A binder for this site on a bacterial type II toxin of the RelE/ParE family has to solve a mixed chemical problem. A helix presents nonpolar and aromatic side chains among charged ones, and the loop that follows it offers acidic groups and exposed backbone. The binder, a nanobody, must cover the oily surface while accommodating the polar groups that lose water as the two proteins meet. All complexes described here are computer models, and every outcome is a prediction drawn from them rather than a measurement.

Target sequence: MDEEQADDEKPLRFVGSSREALRDFPESARKDAGIELYMVQKGEQPTDFKYMKSVGSGVYEIRVRGEDSDQYRVMYIAKHDEAVFVLHAFQKTSQETEQKDIDLARDRLKAVEEHVRQEQRAR

Starting nanobody: DVQLVESGGGLVQPGGSLRLSCAASESIASVNAMAWYRQGPGEQRELVAVILLRGSTIYADSVKGRFTISRDNAKNMVYLLMSNLRPEDTAVYYCNRWRGGPWGQGTQVTVSS

The predicted pose of the binder on its target:
């Protein structure tokens, strides 16, 4: 049995279509993002990340590159005991994060926080 | 820059074992993740295993159950114990920080009867 591994690792949950968005990353960026998310699941810091104050409290983004130096981002929240929630995965095409990506992550964050409140009441 | 020197490669028969070593020129005690990669003939370099600062590990599916990554932060060493080796494990093996660079010379592992 893998009890030690399971007890030491937060589950990973994908909100909305974020899993499909991550799957659409080029293979190298997808694999790197997966390993960075695993680091977060184990309570370790990712390699290259930024606090996303504009999305909400506790939201961070992981930064990875594709083979042609294209930039990819994965926004997540890990402060809840239940899981690491992946809010949004996207290619960054400008120096500033586009408002559409911030708004989508905000909407998904609201859904996560409502879900967590309901789970806390059921306990 | 941390310099990394790989060693322990060689010629081994299928089913055999090897232990690769990676010596770092500076402390790795605060390095969040160390990794082994390999590059076979005509192939791109691929990730083999990652070890996190607190000891958690990730393995490529092709080596899971056969390879073990470990680190000794006090000695600035990273290891890869390879068991039940197969011809497809033939490659130059490289050690690095996870998503780091530059690359060392690597160590050749050849699995052949």
């Amino acid at each position: 049995m893998d009890e030690e591994q399971a007890d030491d690792e937060k589950p990973l949950r994908f909100v909305g279509s974020s899993r499909e968005a991550l799957r659409d990353f080029p293979e190298s960026a997808r694999k790197d993002a997966g390993i960075e998310l695993y680091m977060v699941q184990k309570g370790e810091q990712p390699t290259d990340f930024k606090y996303m104050k504009s999305v909400g409290s506790g939201v961070y983004e992981i930064r990875v590159r594709g083979e042609d130096s294209d930039q990819y981002r994965v926004m997540y929240i890990a402060k809840h005991d239940e899981a690491v929630f992946v809010l949004h995965a996207f290619q960054k095409t400008s120096q500033e994060t586009e408002q559409k990506d911030i708004d989508l992550a905000r909407d998904r964050l609201k859904a996560v926080e409502e879900h967590v409140r309901q789970e806390q009441r059921a306990r | 820059d941390v310099q990394l020197v790989e060693s322990g490669g060689g010629l081994v028969q299928p089913g055999g074992s090897l232990r690769l070593s990676c010596a770092a020129s500076e402390s790795i005690a605060s390095v969040n993740a160390m990794a082994w990669y390999r590059q076979g003939p005509g192939e791109q370099r691929e990730l083999v295993a990652v070890i996190l600062l607190r000891g958690s590990t990730i393995y490529a599916d092709s080596v899971k159950g056969r390879f073990t990554i470990s680190r000794d932060n006090a000695k600035n060493m990273v290891y890869l114990l390879m068991s039940n080796l197969r011809p497809e494990d033939t490659a130059v093996y490289y050690c690095n920080r996870w998503r780091g660079g530059p690359w060392g010379q690597g160590t050749q592992v050849t699995v052949s009867s």

Residues are numbered sequentially along each chain, not by an antibody numbering scheme. On the target, the helix carries D32, I35, E36, Y38, M39 and K42, the loop runs from G43 to D48, and a nearby strand supplies R63, V64 and R65.

In the starting design, the nanobody's CDR2 places L52 against target Y38, M39 and E44, I58 against I35 and Y38, and S56 against K42, while the backbone of R54 hydrogen-bonds to E44. In CDR3, W98 lies against target D32 and I35 and hydrogen-bonds to E36. Its neighbor R99 forms salt bridges with D32 and E36, touches V64 and bonds to the backbone of R63. Each variant is built on the current lead and compared with it, beginning with this design.

## Variant 1: L52->F and I58->F

With L52->F and I58->F together, predicted affinity rises. The nanobody's F52 keeps the leucine's contacts with target M39 and E44 but trades Y38 for T47. F58 lies against target I35 and Y38, as the isoleucine did. The pose also shifts: binder N32 now touches T47 and hydrogen-bonds to the backbone of P46, and binder R54 bonds to the backbone of G43. In CDR3, W98 loses its bond to E36 and R99 leaves V64.

Broad aromatic rings plausibly cover the helix's nonpolar surface more fully than branched aliphatic chains, though neither replacement can be credited alone. Both are carried forward in the new lead.

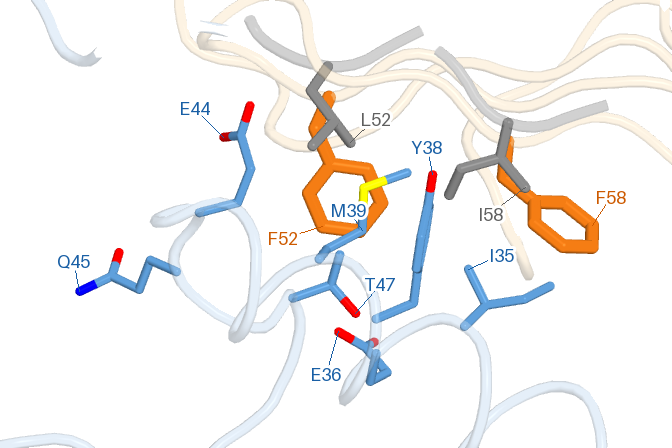
L52->F and I58->F near target I35, Y38, M39, E44 and T47, with old side chains in gray, new ones in orange and target residues in blue. Throughout, dashed lines are the polar contacts of just the one model drawn; a bond that most other predictions lack is treated as absent in the text.

## Variant 2: F52->R and T57->R

Combining F52->R with T57->R makes predicted affinity fall sharply, and the model no longer places the nanobody reliably. In the lead, F52 rests against target M39, E44 and T47, while T57 only grazes Y38 and M39. Arginine might seem suited to an acidic site, but a charge beside methionine may be costly to bury. Either replacement could be responsible, and the lead is unchanged.

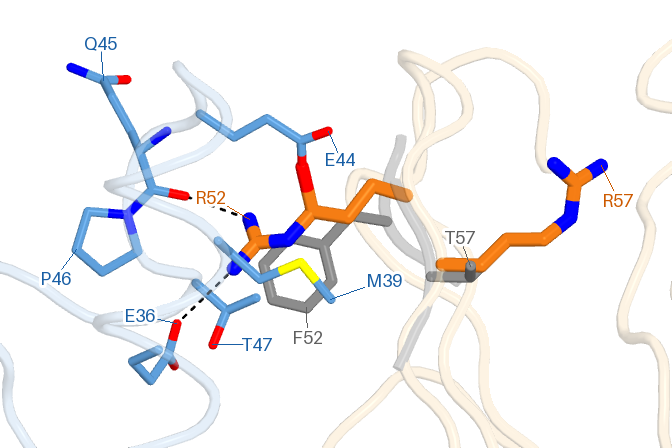
F52->R and T57->R, shown with target E36, M39, E44 and T47.

## Variant 3: S56->D

Predicted affinity falls with S56->D. The lead's serine touches target K42 and E44 and hydrogen-bonds to E44 through both its backbone and its hydroxyl. Aspartate still touches both residues and reaches M39, but those bonds disappear, as does the one from the backbone of binder G55 to E44.

The new carboxylate sits close to that of E44, so repulsion and lost hydrogen bonding probably outweigh any attraction to K42. Serine stays.

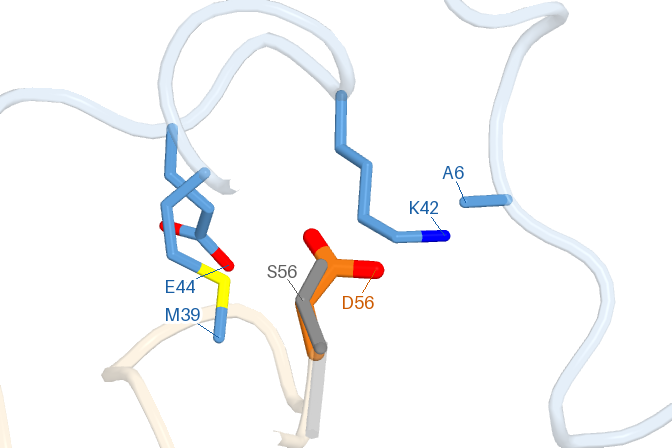
S56->D beside target M39, K42 and E44.

## Variant 4: S56->Q and W98->R

The pair S56->Q and W98->R brings a steep fall in predicted affinity, with no dependable model of the complex. Glutamine is much longer than the serine that bonds to target E44. Arginine removes the ring that lies against target D32, I35, E36 and T47 and puts a second positive charge next to binder R99. Crowding in CDR2 and lost nonpolar contact in CDR3 are both plausible causes, and neither replacement is kept.

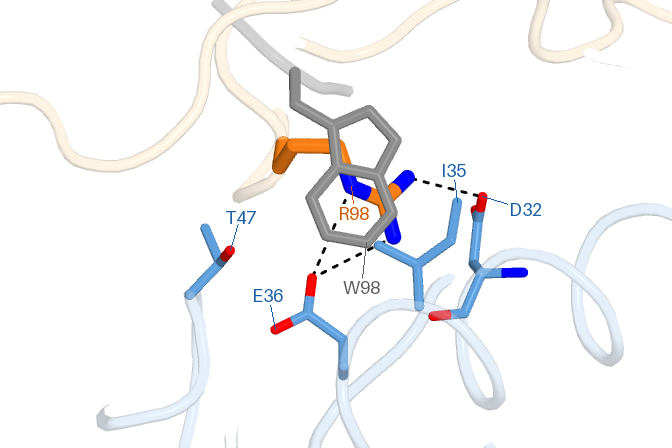
W98->R, shown with target D32, I35, E36 and T47.

## Variant 5: L53->Y

L53->Y raises predicted affinity. Leucine and tyrosine alike make only glancing contact with target E44 in this comparison, and binder N32 actually loses hydrogen bonds to the backbone of Q45 and P46. These contacts do not explain the gain. Tyrosine may suit a polar edge of the interface better, or influence the shape of CDR2, but both ideas are conjecture. Y53 joins the lead.

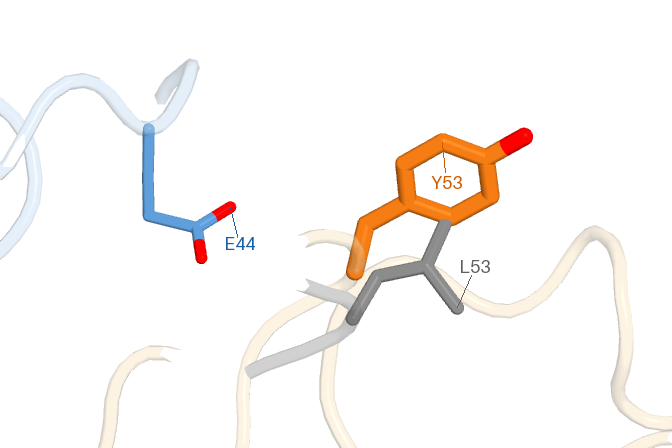
L53->Y near target E44.

## Variant 6: S56->T

When S56->T is applied, predicted affinity falls. Threonine preserves the serine's backbone and side-chain hydrogen bonds to target E44, still touches K42, and adds contact with M39. Since no interaction is lost, the cause is not evident. The extra methyl group may crowd the position or strain the loop, a reminder that added contact need not improve fit. The lead retains S56.

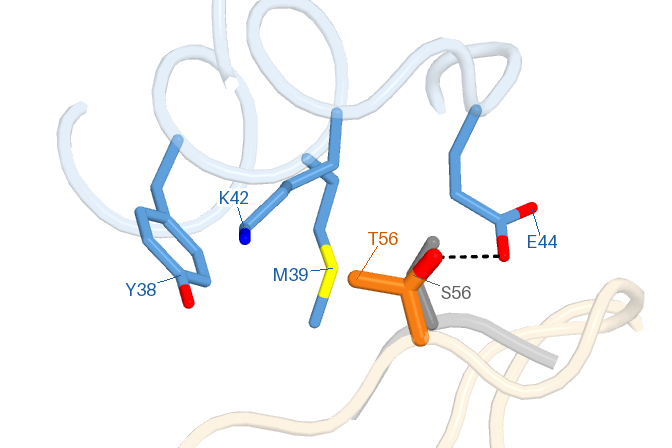
S56->T among target Y38, M39, K42 and E44.

## Variant 7: R54->K

Predicted affinity rises on making R54->K. Lysine does what arginine did: its side chain hydrogen-bonds to the backbone of target G43, its backbone bonds to E44, and it lies against E44. Both residues are long, positively charged donors, well suited to a backbone carbonyl beside an acid. The unchanged contacts leave the gain unexplained, although lysine's compact tip might fit more easily. K54 is carried forward.

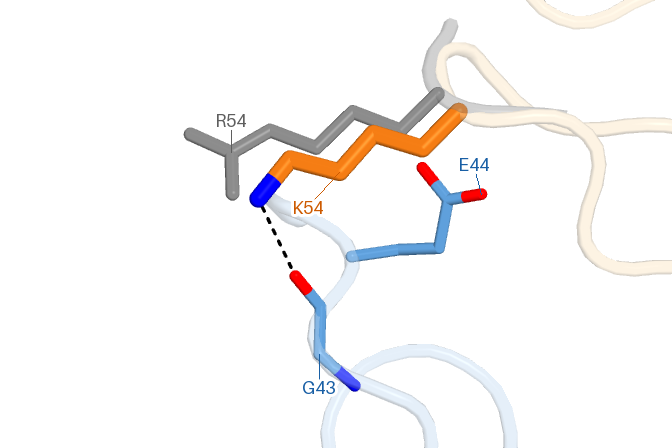
R54->K next to target G43 and E44.

## Variant 8: F52->Y and S56->E

F52->Y with S56->E causes a large fall in predicted affinity. In the current lead, F52 contacts target E36, M39, E44 and T47. Tyrosine keeps the last three and hydrogen-bonds to E36. Glutamate at binder position 56 forms a salt bridge with K42 and retains the backbone bond to E44, but gives up the bond made by the serine hydroxyl.

New polar interactions have to repay the cost of shedding water, and these may not. As with aspartate, an acid next to E44 is also a likely liability, though the two replacements cannot be separated here. Both are discarded.

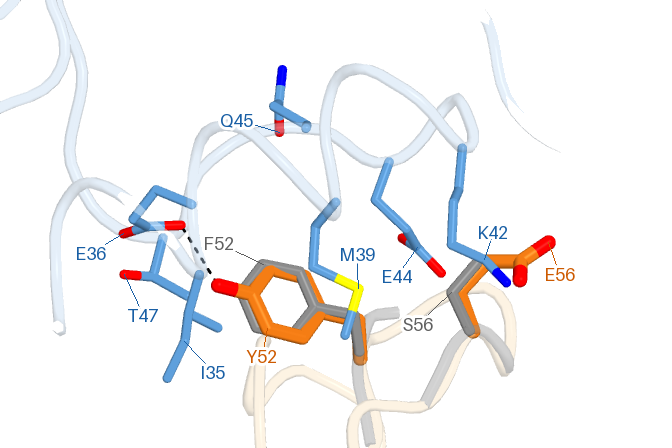
F52->Y and S56->E with target E36, M39, K42, E44 and T47.

## Variant 9: F58->N

After F58->N, predicted affinity falls a long way. Phenylalanine sits firmly against target I35 and Y38, whereas asparagine merely brushes them and M39. Binder N32 gains a hydrogen bond to the backbone of Q45, which does not compensate. This single replacement suggests that the I35 and Y38 patch needs substantial nonpolar cover, something a short amide cannot supply. F58 remains.

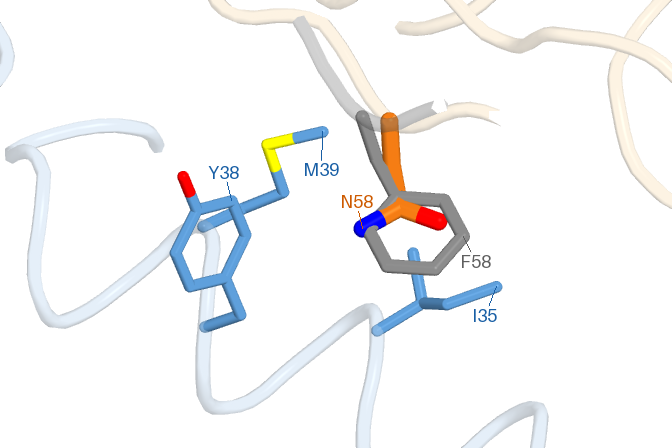
F58->N facing target I35, Y38 and M39.

## Variant 10: G55->F

G55->F leaves predicted affinity essentially level. Glycine hydrogen-bonds to target E44 through its backbone, and phenylalanine does the same without adding any contact. The ring probably points away from the target, so the position tolerates bulk without profiting from it. The lead keeps its glycine.

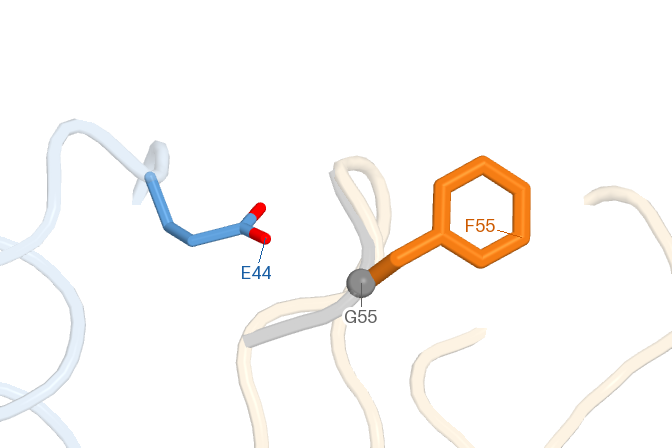
G55->F beside target E44.

## Variant 11: W98->Y

Predicted affinity holds about steady with W98->Y. The lead's tryptophan lies against target D32, I35 and T47 and hydrogen-bonds to E36. Tyrosine keeps the I35 contact, loses T47 and bonds to D32 instead of E36, while binder N32 picks up a bond to the backbone of Q45.

Both side chains offer a ring for the isoleucine and a donor for a neighboring acid, which may be why they perform alike. With no clear gain, W98 stays.

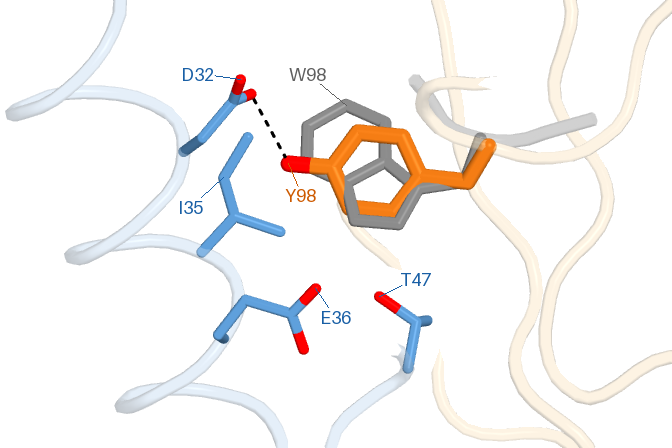
W98->Y among target D32, I35, E36 and T47.

## Variant 12: K54->H

A large fall in predicted affinity follows K54->H. Histidine retains the backbone hydrogen bond to target E44 and still touches that residue, but loses lysine's bond to the backbone of G43. It is shorter, more rigid and mostly uncharged at neutral pH. Since arginine and lysine both reach G43, length and positive charge appear to matter here. The lead keeps K54.

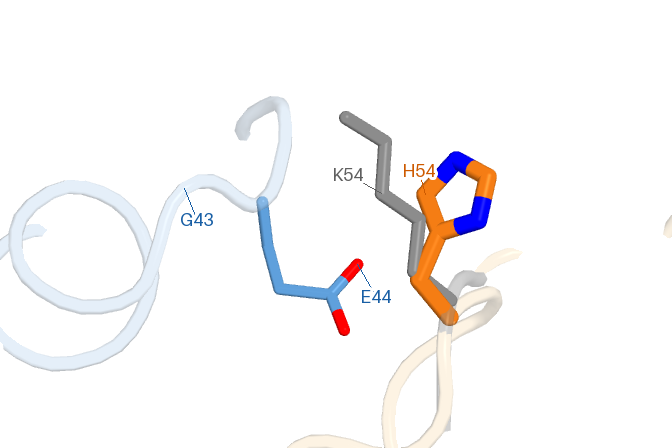
K54->H next to target G43 and E44.

## Variant 13: F52->W and R99->N

With F52->W and R99->N, predicted affinity falls heavily. Tryptophan keeps the phenylalanine's contacts with target M39, E44 and T47, exchanges E36 for I35, and hydrogen-bonds to the backbone of Q45. In the lead, R99 touches target D32, forms a salt bridge with E36, and bonds to T47 and the backbone of R63. Asparagine manages only a hydrogen bond to D32.

Losing the arginine's network is the more apparent cost, but the larger ring at position 52 could also contribute. Neither replacement is adopted.

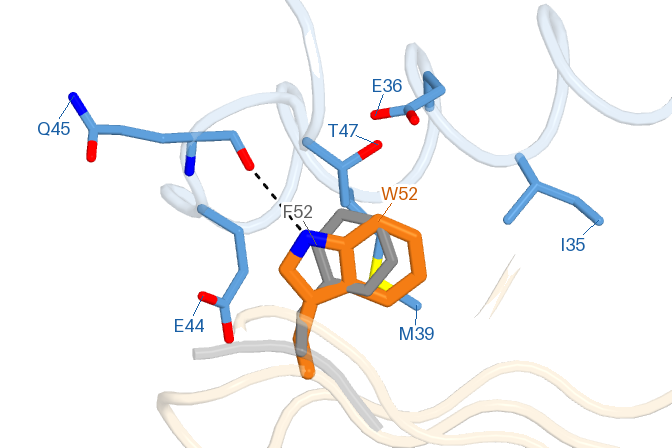
F52->W, shown with target I35, E36, M39, E44, Q45 and T47.

## Variant 14: V50->I and W98->E

Predicted affinity falls markedly for V50->I plus W98->E, and the binding pose becomes uncertain. The lead's V50 scarcely reaches target M39, and isoleucine enlarges it only a little. Glutamate, however, removes the ring covering target I35 and puts a negative charge where tryptophan meets D32 and E36. Repulsion is a reasonable suspect, although neither replacement is tested alone. The lead stands.

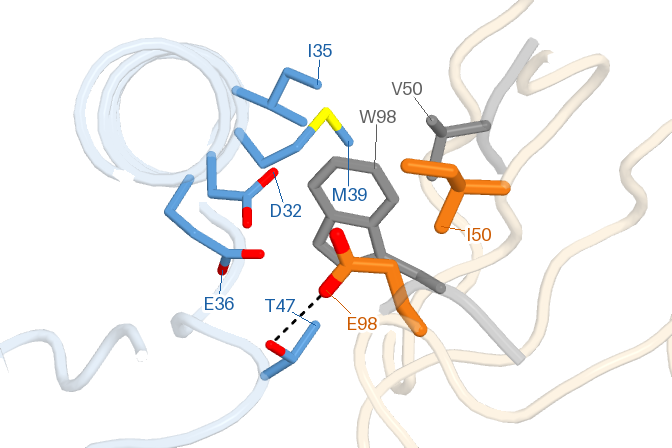
W98->E and V50->I with target D32, I35, E36, M39 and T47.

## Variant 15: F58->P

F58->P lowers predicted affinity greatly, and no trustworthy pose emerges. Proline removes the aromatic surface that meets target I35 and Y38. It also lacks a backbone NH and may distort the nanobody's strand. The result agrees with the asparagine variant in suggesting that this patch needs a sizable nonpolar partner, and F58 is retained.

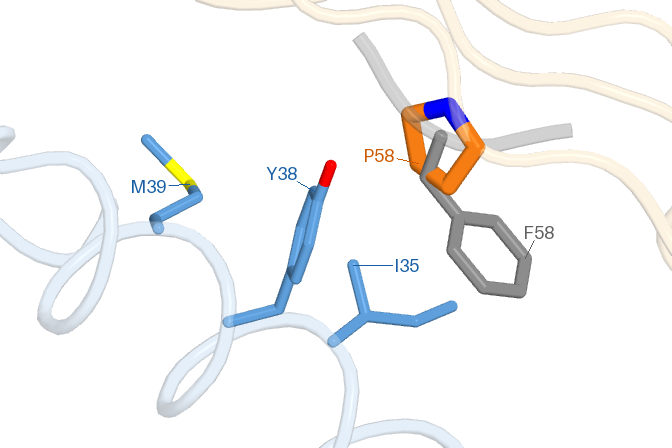
F58->P near target I35, Y38 and M39.

## Variant 16: S56->E and F58->L

Pairing S56->E with F58->L produces a major fall in predicted affinity and leaves the nanobody's placement in doubt. Glutamate removes the hydroxyl that bonds to target E44, and leucine offers less surface than phenylalanine to I35 and Y38. Because S56->E also appears in another unfavorable pair, leucine cannot be blamed on its own. Neither enters the lead.

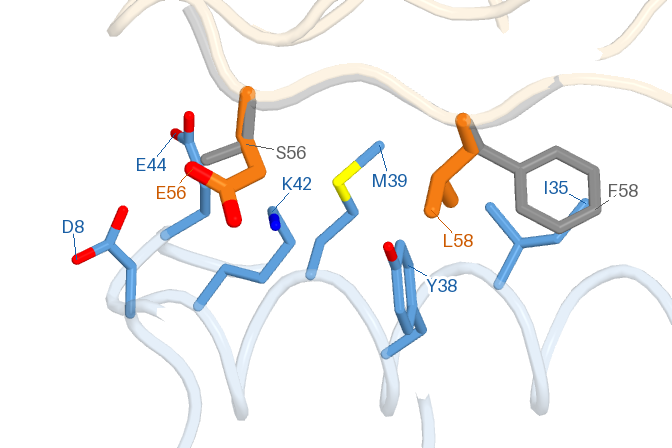
S56->E and F58->L, overlaid on the earlier design's pose, with target I35, Y38, M39, K42 and E44.

## The resulting design

The best design overall is variant 7, which carries L52->F, L53->Y, R54->K and I58->F. Its predicted affinity is far higher than that of the starting nanobody, and its interface is modeled with confidence.

Final nanobody: DVQLVESGGGLVQPGGSLRLSCAASESIASVNAMAWYRQGPGEQRELVAVIFYKGSTFYADSVKGRFTISRDNAKNMVYLLMSNLRPEDTAVYYCNRWRGGPWGQGTQVTVSS

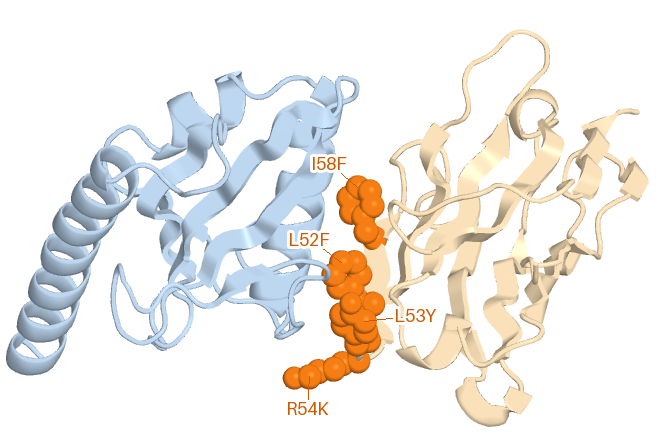
The whole final complex, with the target in pale blue, the nanobody in pale orange and side chains that differ from the start as orange spheres.

## What this target wants

The predictions favor aromatic cover for the target's helix. Binder F58 meets I35 and Y38, and F52 spans E36, M39, E44 and T47. Small or polar residues at position 58 fare poorly. Alternatives to F52 also do badly, though each comes with a second replacement. At position 98, tryptophan or tyrosine supplies a ring for I35 and a donor for a nearby acid.

Target E44 is the polar focus. In the final model, the backbones of binder residues 53 through 56 all hydrogen-bond to it, joined by the hydroxyl of S56. The predictions favor serine there, even over threonine, and a long positive side chain at position 54, preferably lysine, to reach G43. Tyrosine is preferred to leucine at position 53 and touches T47 in this model, while position 55 tolerates a ring. R99 links target D32, E36, T47 and R63 and looks worth preserving, although it is never replaced alone.

The models argue against putting acids beside the target's acids, swapping the contacting rings for charged groups, or shortening side chains that reach the target's backbone. They favor keeping the hydrogen bonds around E44 intact and covering the adjacent nonpolar surface with aromatic rings.